Tuning an antibody against a Nemorhina BTB domain

The target is a BTB domain-containing protein from Nemorhina: MHQQFILSRSCELTQASFDALNEMRKQNVLCDVTLLVNNMEIPGHKAVLASYSPYFCAMFTESQQDRIILQGVDPHALKLLIEYLYTSTLEINKENVVDLLTAANLLQLTDVRDACCDYLRTQ

The starting antibody Fv, numbered sequentially along each chain: VH: QVQLQESGPGLVQPSQSLSITCTVSGFSLKEYNIHWVRQSPGKGLEWLGVIDFLGNTLYNAAFISRLSISKDNSKSQVFFKMNSLQTNDTAIYFCVRFPSRGDDSDYWGQGTLVTVSA VL: DVLMTQTPLSLPVSLGDQASISCRSSQTGKIVIDEPEVEWYLQKPGQSPKLLIYKNSNRASGVPDRFSGSGSGTDFTLKISRVEAADLGVYYCFQRIVPAYTFGGGTKLEIK

In silico complex, binder last:
């Protein structure tokens, strides 16, 4: 029998790291990408976006694109989705569900798409 | 030495499925994205999809309803499956590692010819 | 969606000539890249395509300096200052704009 000395972080400590990254995002600290929707600029961290979105993962690992213009999505829905990537929390309601579904399809966020579809089916 | 090699069926009948295996060596599938590209006389080179180093996939919109890409990192293999083939799907199919940040090199398999004929 | 219009489709030359190939890109989809980049590939007969130019103008490793890429925005050009027999084949421009990774239609460089 052999013993290994392994330190593992709890889920709460991991969430604290993402809370810090979310605060950096809000303050535009260490951000390396800007999403542009109409007149709104949404800064972010490529590593966070790529870790959750296959769309951003493909974009940021194969090209150096720092300014991305998104058309045909609601700016507020996009902000909610970006914050969701940092916080793991998203409210879906009848006012935002269609806009969220459109944006989630664009970013290929399957969990959000499925949740929006479930909301629409049951409401 | 970075290498990619496709292995496919050669001949497929209409309405059937195509399965191709891309075997890679000289690098880890945990570090690089693998793309699929086909070449046909009528359309030249056509991008089909990608599986990223995390195992996520993106597909060309024209193929999304019938294309599936997966991989087994431990076997260094990427799997391409396309359903409902028709004669205009006759092409040479390639797996490709495109240039990434910090690397100016591309690597293509030799290509595998797939003929769709009744 | 990205449209890549590559001209000419066929480019007959004599050895030693200068060759010029044009690629025009149009971004019509919901995602528009502010500063798009183009790659150029050469496919010699019986071979797989091979990268020549990345990020509009950077030569890939081992590519002779007689190949040059230029352009930005929507218009991109590949030039070969003195064509050699080894340069014959089909040239493709390529733009990696997720999810519309798009090749141009190709330009066959061939002897007159």
């Amino acid at each position: 029998m052999h013993q290994q000395f392994i330190l593992s972080r709890s889920c709460e400590l991991t969430q604290a790291s993402f809370d810090a990254l979310n605060e950096m995002r809000k303050q535009n600290v260490l951000c390396d990408v800007t999403l542009l929707v109409n007149n709104m600029e949404i800064p972010g961290h490529k590593a966070v976006l790529a870790s959750y979105s296959p769309y951003f993962c493909a974009m940021f690992t194969e090209s150096q694109q720092d300014r991305i213009i998104l058309q045909g999505v609601d700016p507020h829905a996009l902000k909610l989705l970006i914050e969701y990537l940092y916080t793991s929390t998203l409210e879906i309601n009848k006012e935002n569900v269609v806009d969220l579904l459109t944006a989630a399809n664009l970013l290929q966020l399957t969990d959000v798409r499925d949740a929006c579809c479930d909301y629409l089916r049951t409401q | 030495q970075v290498q990619l090699q496709e292995s496919g069926p050669g001949l497929v009948q209409p309405s059937q499925s195509l399965s191709i295996t891309c075997t890679v060596s000289g690098f880890s599938l945990k570090e690089y994205n693998i793309h699929w590209v086909r070449q046909s006389p009528g359309k030249g080179l056509e991008w089909l999809g990608v599986i990223d180093f995390l195992g996520n996939t993106l597909y060309n919109a024209a193929f999304i309803s019938r294309l599936s890409i997966s991989k087994d990192n431990s076997k260094s293999q990427v799997f391409f499956k396309m359903n409902s083939l028709q004669t205009n799907d006759t092409a040479i199919y390639f797996c490709v590692r495109f240039p990434s940040r910090g690397d100016d090199s591309d690597y293509w398999g030799q290509g595998t010819l797939v003929t769709v004929s009744a | 969606d990205v449209l890549m219009t590559q001209t000419p489709l066929s480019l007959p030359v004599s050895l030693g000539d200068q060759a010029s190939i044009s690629c025009r890109s149009s971004q019509t989809g919901k995602i528009v890249i502010d500063e798009p980049e183009v790659e150029w590939y050469l496919q010699k007969p019986g071979q797989s395509p091979k990268l020549l130019i990345y990020k509009n103008s950077n030569r890939a490793s081992g590519v002779p300096d007689r190949f040059s890429g230029s352009g930005s925005g929507t218009d991109f050009t590949l030039k070969i200052s003195r064509v050699e027999a080894a340069d014959l084949g089909v040239y493709y421009c390529f733009q990696r704009i997720v999810p519309a990774y798009t090749f141009g239609g190709g330009t066959k460089l061939e002897i007159k």

All structures and binding outcomes here are computational predictions, not measurements.

The first candidate is VH H35R + VL D34E. VH His35 packs against and hydrogen bonds to target Glu62, while VL Asp34 forms a salt bridge with target Arg67. (Antibody residues carry VH or VL; the rest are the target's.) Predicted affinity is higher, making this the baseline. VH Arg35 takes over from VL Arg96 as the salt-bridge partner of Glu62, and the longer VL Glu34 reaches Ile69 while keeping its bridge. Either substitution could be responsible.

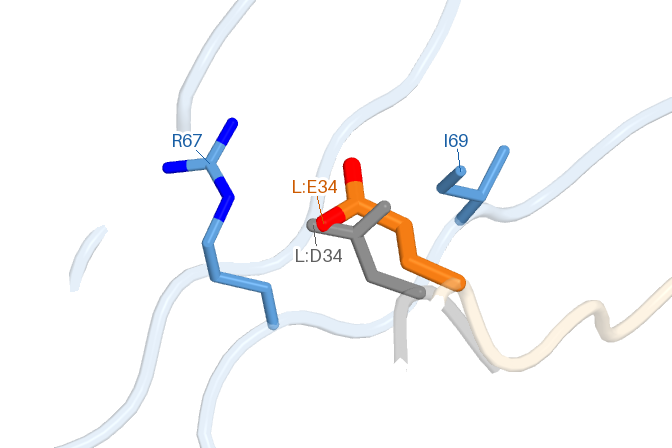
VL D34E beside Arg67 and Ile69, with the old side chain gray, the new one orange and target residues blue. Only one of the repeated predictions is pictured each time, with dashes for its possible hydrogen bonds; some don't hold up in repeat predictions, and the text doesn't count them.

Next comes VH S100L + VL I33P. VH Ser100 grazes Thr61 and Glu62, and VL Ile33 rests on Gln65. Predicted affinity is about the same, so the baseline stays. The leucine packs on Thr61 and the proline still meets Gln65, but VL Lys30 loses its packing on Gln71, so small gains and losses may cancel.

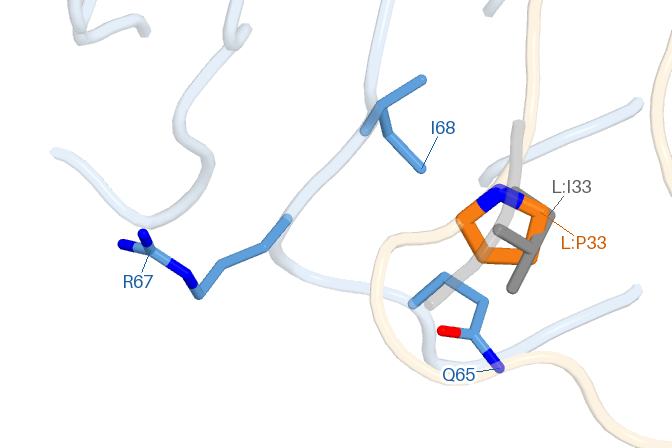
VL I33P with Gln65, Arg67 and Ile68.

VL K30P replaces a lysine that packs on Gln71 and Leu106 and shares a backbone hydrogen bond with Gln71. The result is higher predicted affinity and a new baseline. Proline keeps that bond and the Leu106 contact, while neighboring VL Ile31 trades Leu106 for Met59 and Ile68. Because proline restricts the backbone, it may hold CDR-L1 in a shape that seats the isoleucine better.

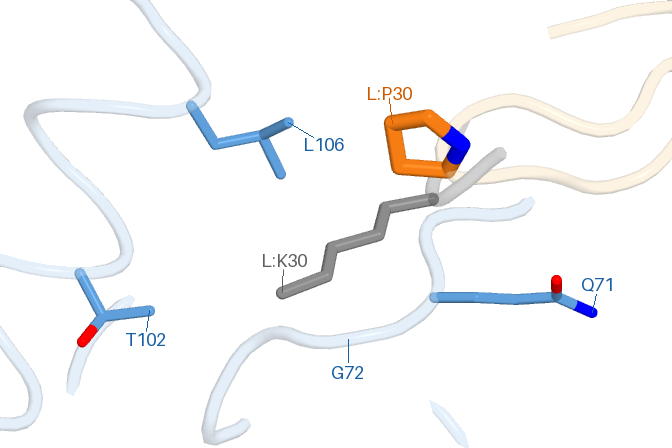
VL K30P with Gln71 and Leu106.

VH V50N + VL P99V changes a valine at the edge of Glu62 and a proline lying against Tyr55. Predicted affinity is far lower, and the pair is dropped. The complex cannot be modelled with confidence, leaving no contacts to interpret. Losing the proline could loosen CDR-L3, or the polar asparagine could disturb local packing.

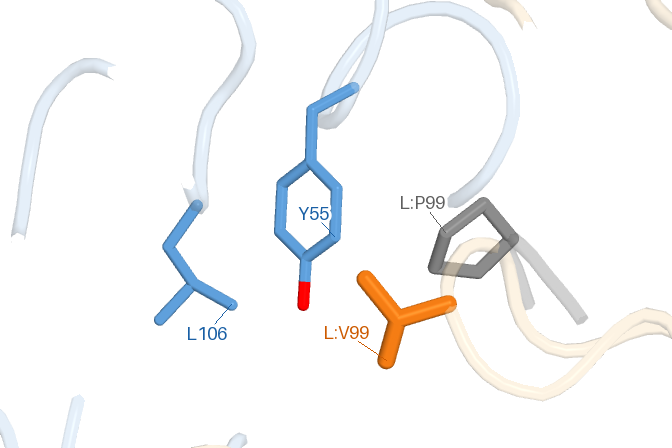
VL P99V with Tyr55 and Leu106.

Another candidate pairs VL V32R + V98P. VL Val32 packs on Ile69 and Gln71 and hydrogen bonds to Ile69, backbone to backbone; VL Val98 touches Ala58, Met59 and Glu62. This gives lower predicted affinity than the baseline. The arginine adds a hydrogen bond to Gln71 and the proline settles on Tyr55 and Met59, but VL Ile31 leaves Met59 and Ile68, which may be the cost.

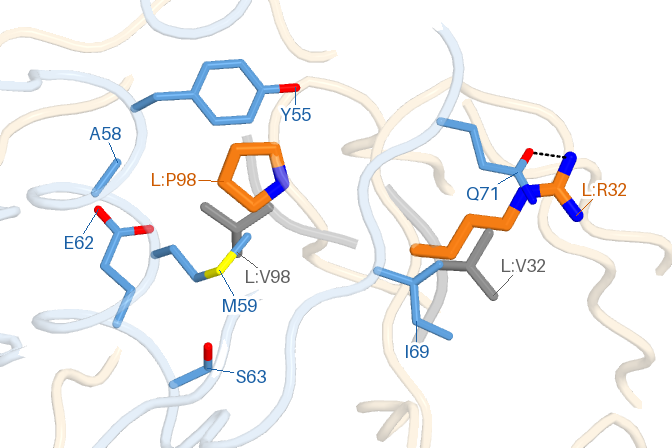
VL V32R + V98P with Tyr55, Met59, Ile69 and Gln71.

VL V32R alone alters just the valine against Ile69 and Gln71. Predicted affinity is again lower. The new hydrogen bond appears and VL Ile31 shifts in the same way, so the arginine is enough to do this. An exposed hydrogen bond, competing with water, probably cannot repay the lost hydrophobic packing.

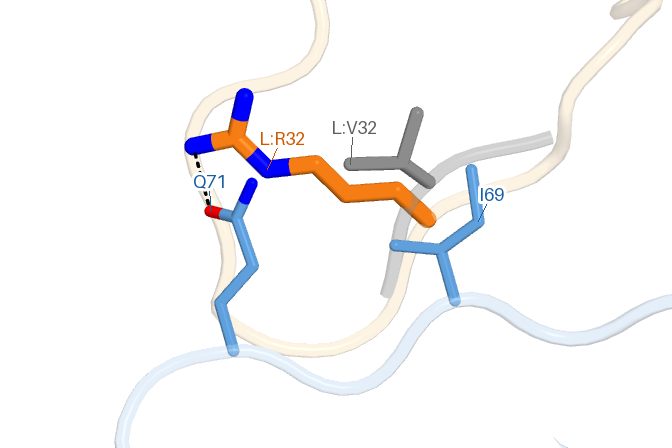
VL V32R with Ile69 and Gln71.

VL I33V trims one carbon from the isoleucine resting on Gln65. Predicted affinity is essentially unchanged, and the baseline holds. Valine makes the same contact, suggesting that the extra carbon contributes little.

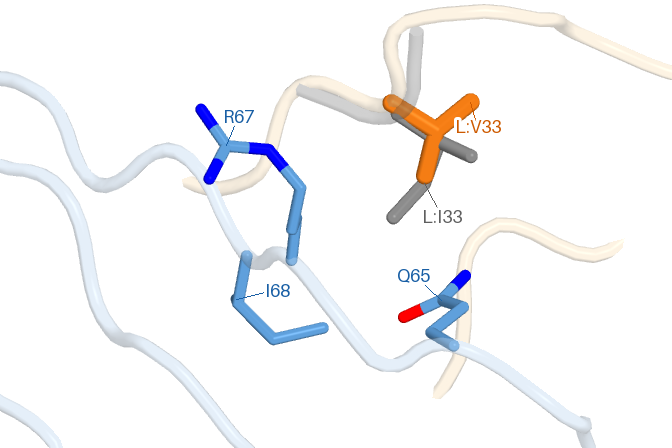
VL I33V with Gln65, Arg67 and Ile68.

VH D52T + VL V32R changes an aspartate packed on Cys57 along with the valine on Ile69 and Gln71. Predicted affinity comes out level with the baseline, which stays. VL Ile31 again loses Met59 and Ile68, but the threonine touches both Cys57 and Ala58, and nearby VH Phe53, Leu54 and Leu58 gain contacts. Since the arginine alone was unfavorable, the threonine seems to compensate.

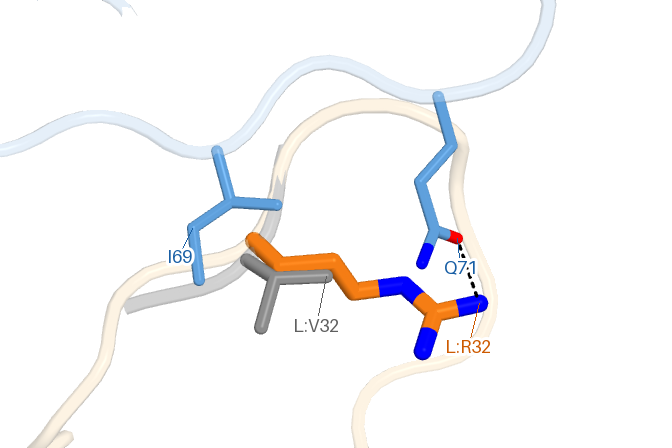
VL V32R with Ile69 and Gln71.

VH D52T + VL I33V combines substitutions at the aspartate on Cys57 and the isoleucine on Gln65. Predicted affinity is higher, and both enter the baseline. VH Thr52 stays on Cys57, joined by VH Leu54, while VH Leu58 packs on Pro54. VL Val33 only brushes Gln65 and was neutral alone, so the threonine is the likely cause. An uncharged side chain should be easier to bury against this largely nonpolar helix.

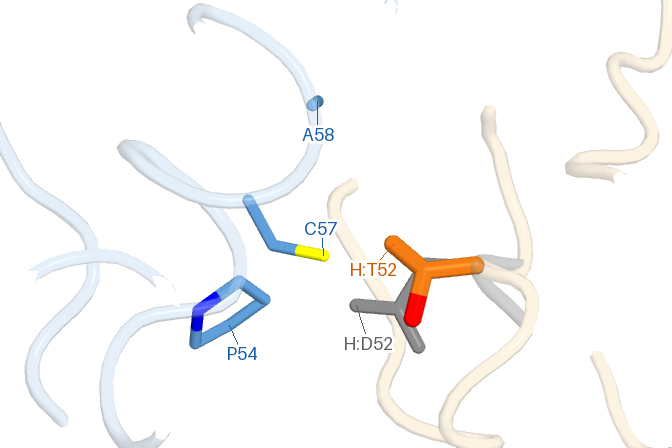
VH D52T with Pro54, Cys57 and Ala58.

VL V32R + V98P is then tested on this baseline, where VL Val32 still lies on Ile69 and Gln71, and VL Val98 on Met59, Glu62 and Ser63. Predicted affinity ends up lower. The proline preserves all three contacts, but the arginine stops packing on Ile69 and VL Ile31 loses Leu70, which points to a poorer CDR-L1 fit.

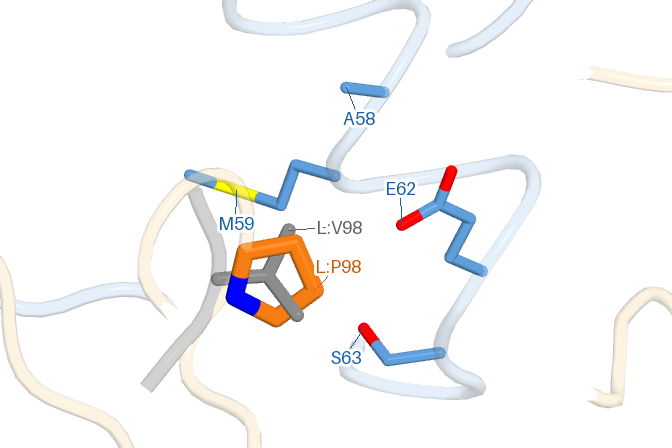
VL V98P with Met59, Glu62 and Ser63.

VL V32R follows by itself, replacing the same valine beside Ile69 and Gln71. Here too, predicted affinity is lower. The arginine hydrogen bonds to Gln71, while VL Ile31 gives up Met59 and gains Leu106. The penalty seems to persist despite the changes in VH.

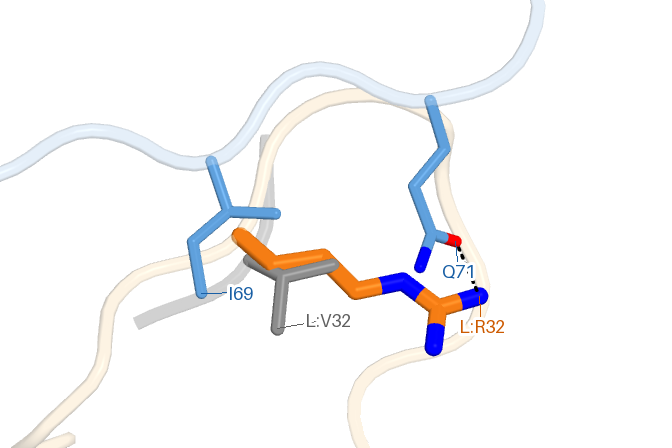
VL V32R with Ile69 and Gln71.

VH R35H restores the original histidine in place of the arginine bridging to Glu62. With it, predicted affinity is lower, so the arginine stays. Histidine still hydrogen bonds to Glu62 but is mostly uncharged at neutral pH. This single substitution suggests that the charge pairing matters, though a few distant contacts also go.

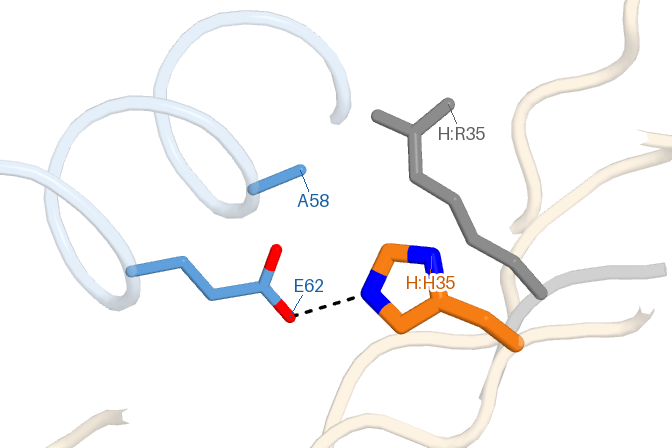
VH R35H with Ala58 and Glu62.

In VH L54D + T57S, the outgoing leucine packs on Cys57 and the threonine barely reaches Pro54. Predicted affinity is lower than the baseline's. The aspartate makes little contact with Cys57, the serine remains marginal, and VH Leu58 loses Pro54. Charge may again be a poor match for this patch, although the two substitutions are not separated.

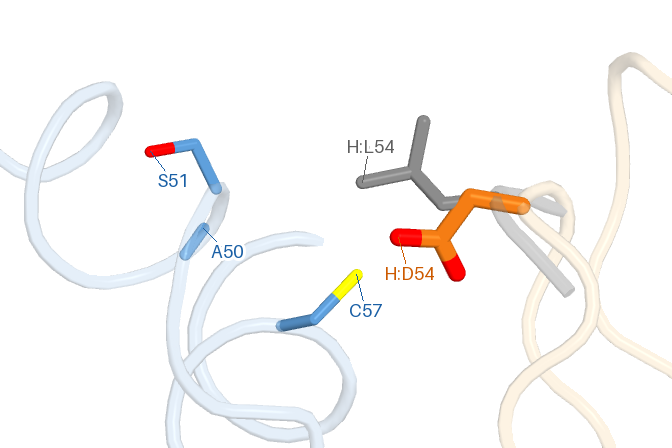
VH L54D with Ala50, Ser51 and Cys57.

VL V32I + V98P swaps the valine on Ile69 and Gln71 and the one on Met59, Glu62 and Ser63. The pair has lower predicted affinity. Isoleucine keeps its predecessor's contacts, but the proline trades Glu62 and Ser63 for Tyr55, and VL Ile31 loses Met59. Either substitution might be disturbing the packing.

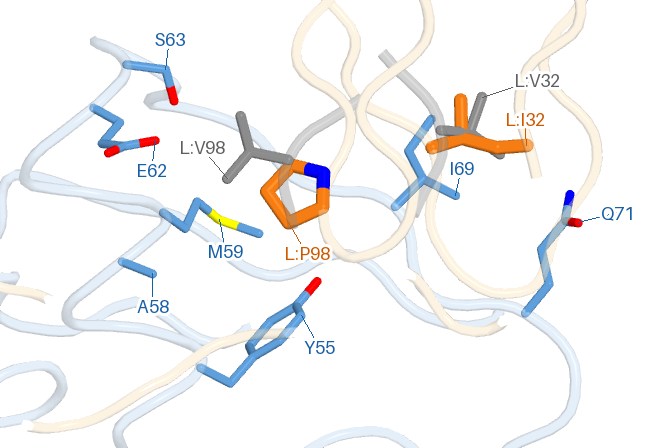
VL V32I + V98P with Tyr55, Met59, Ile69 and Gln71.

VH T57N + R101E changes the threonine near Pro54 and an arginine whose backbone hydrogen bonds to that of Thr61. Predicted affinity is much lower. Both new residues make only glancing contact, the backbone bond disappears, and packing thins at Pro54, Met59 and Gln71. A glutamate near the acidic Glu62 could be repelled, but the asparagine may share the blame.

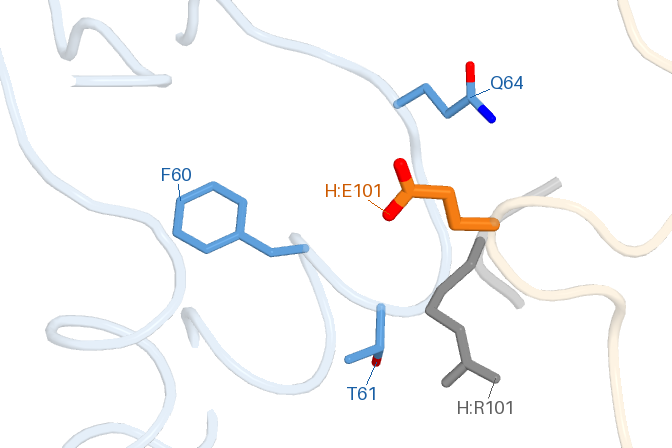
VH R101E with Phe60, Thr61 and Gln64.

VL V32A shrinks the valine lying on Ile69 and Gln71. Lower predicted affinity leaves the baseline in place. Alanine retains the backbone bond and touches Ile69, but it misses Gln71, and VL Ile31 again loses Met59. With both smaller and larger side chains faring worse, valine's compact, branched shape may best support this loop.

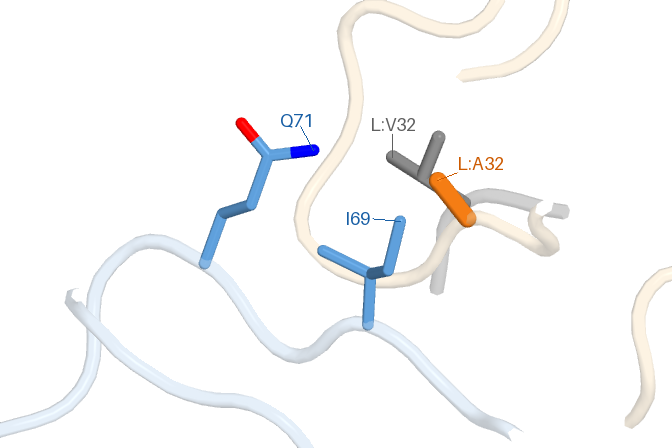
VL V32A with Ile69 and Gln71.

The best design carries VH H35R + D52T and VL K30P + I33V + D34E. Its interface is modelled confidently, and its predicted affinity is far higher than that of the starting antibody: VH: QVQLQESGPGLVQPSQSLSITCTVSGFSLKEYNIRWVRQSPGKGLEWLGVITFLGNTLYNAAFISRLSISKDNSKSQVFFKMNSLQTNDTAIYFCVRFPSRGDDSDYWGQGTLVTVSA VL: DVLMTQTPLSLPVSLGDQASISCRSSQTGPIVVEEPEVEWYLQKPGQSPKLLIYKNSNRASGVPDRFSGSGSGTDFTLKISRVEAADLGVYYCFQRIVPAYTFGGGTKLEIK

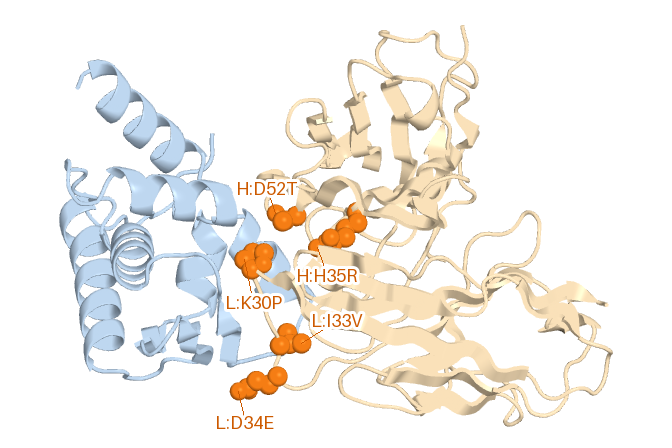
The final complex, with the target pale blue, the antibody pale orange and changed side chains as orange spheres.

The predictions favor a positive partner for Glu62, supplied by VH Arg35 and flanked by hydrogen bonds from VH Asn33 and VL Tyr101. Around Pro54 and Cys57 they favor uncharged packing from VH Thr52, Phe53, Leu54 and Leu58. In CDR-L1, VL Pro30 and Val32 make backbone bonds to Gln71 and Ile69, framing a hydrophobic VL Ile31 that meets Tyr55, Met59, Ile68 and Leu70. VL position 33 is more forgiving, and VL Glu34 has no demonstrated benefit of its own.

The predictions discourage acidic side chains near Cys57 and trading VL Val32 for arginine or alanine, even when a hydrogen bond is gained. On the weaker evidence of paired substitutions, they also favor keeping VL Val98 on Met59, VL Pro99 on Tyr55 and VH Arg101 beside Thr61.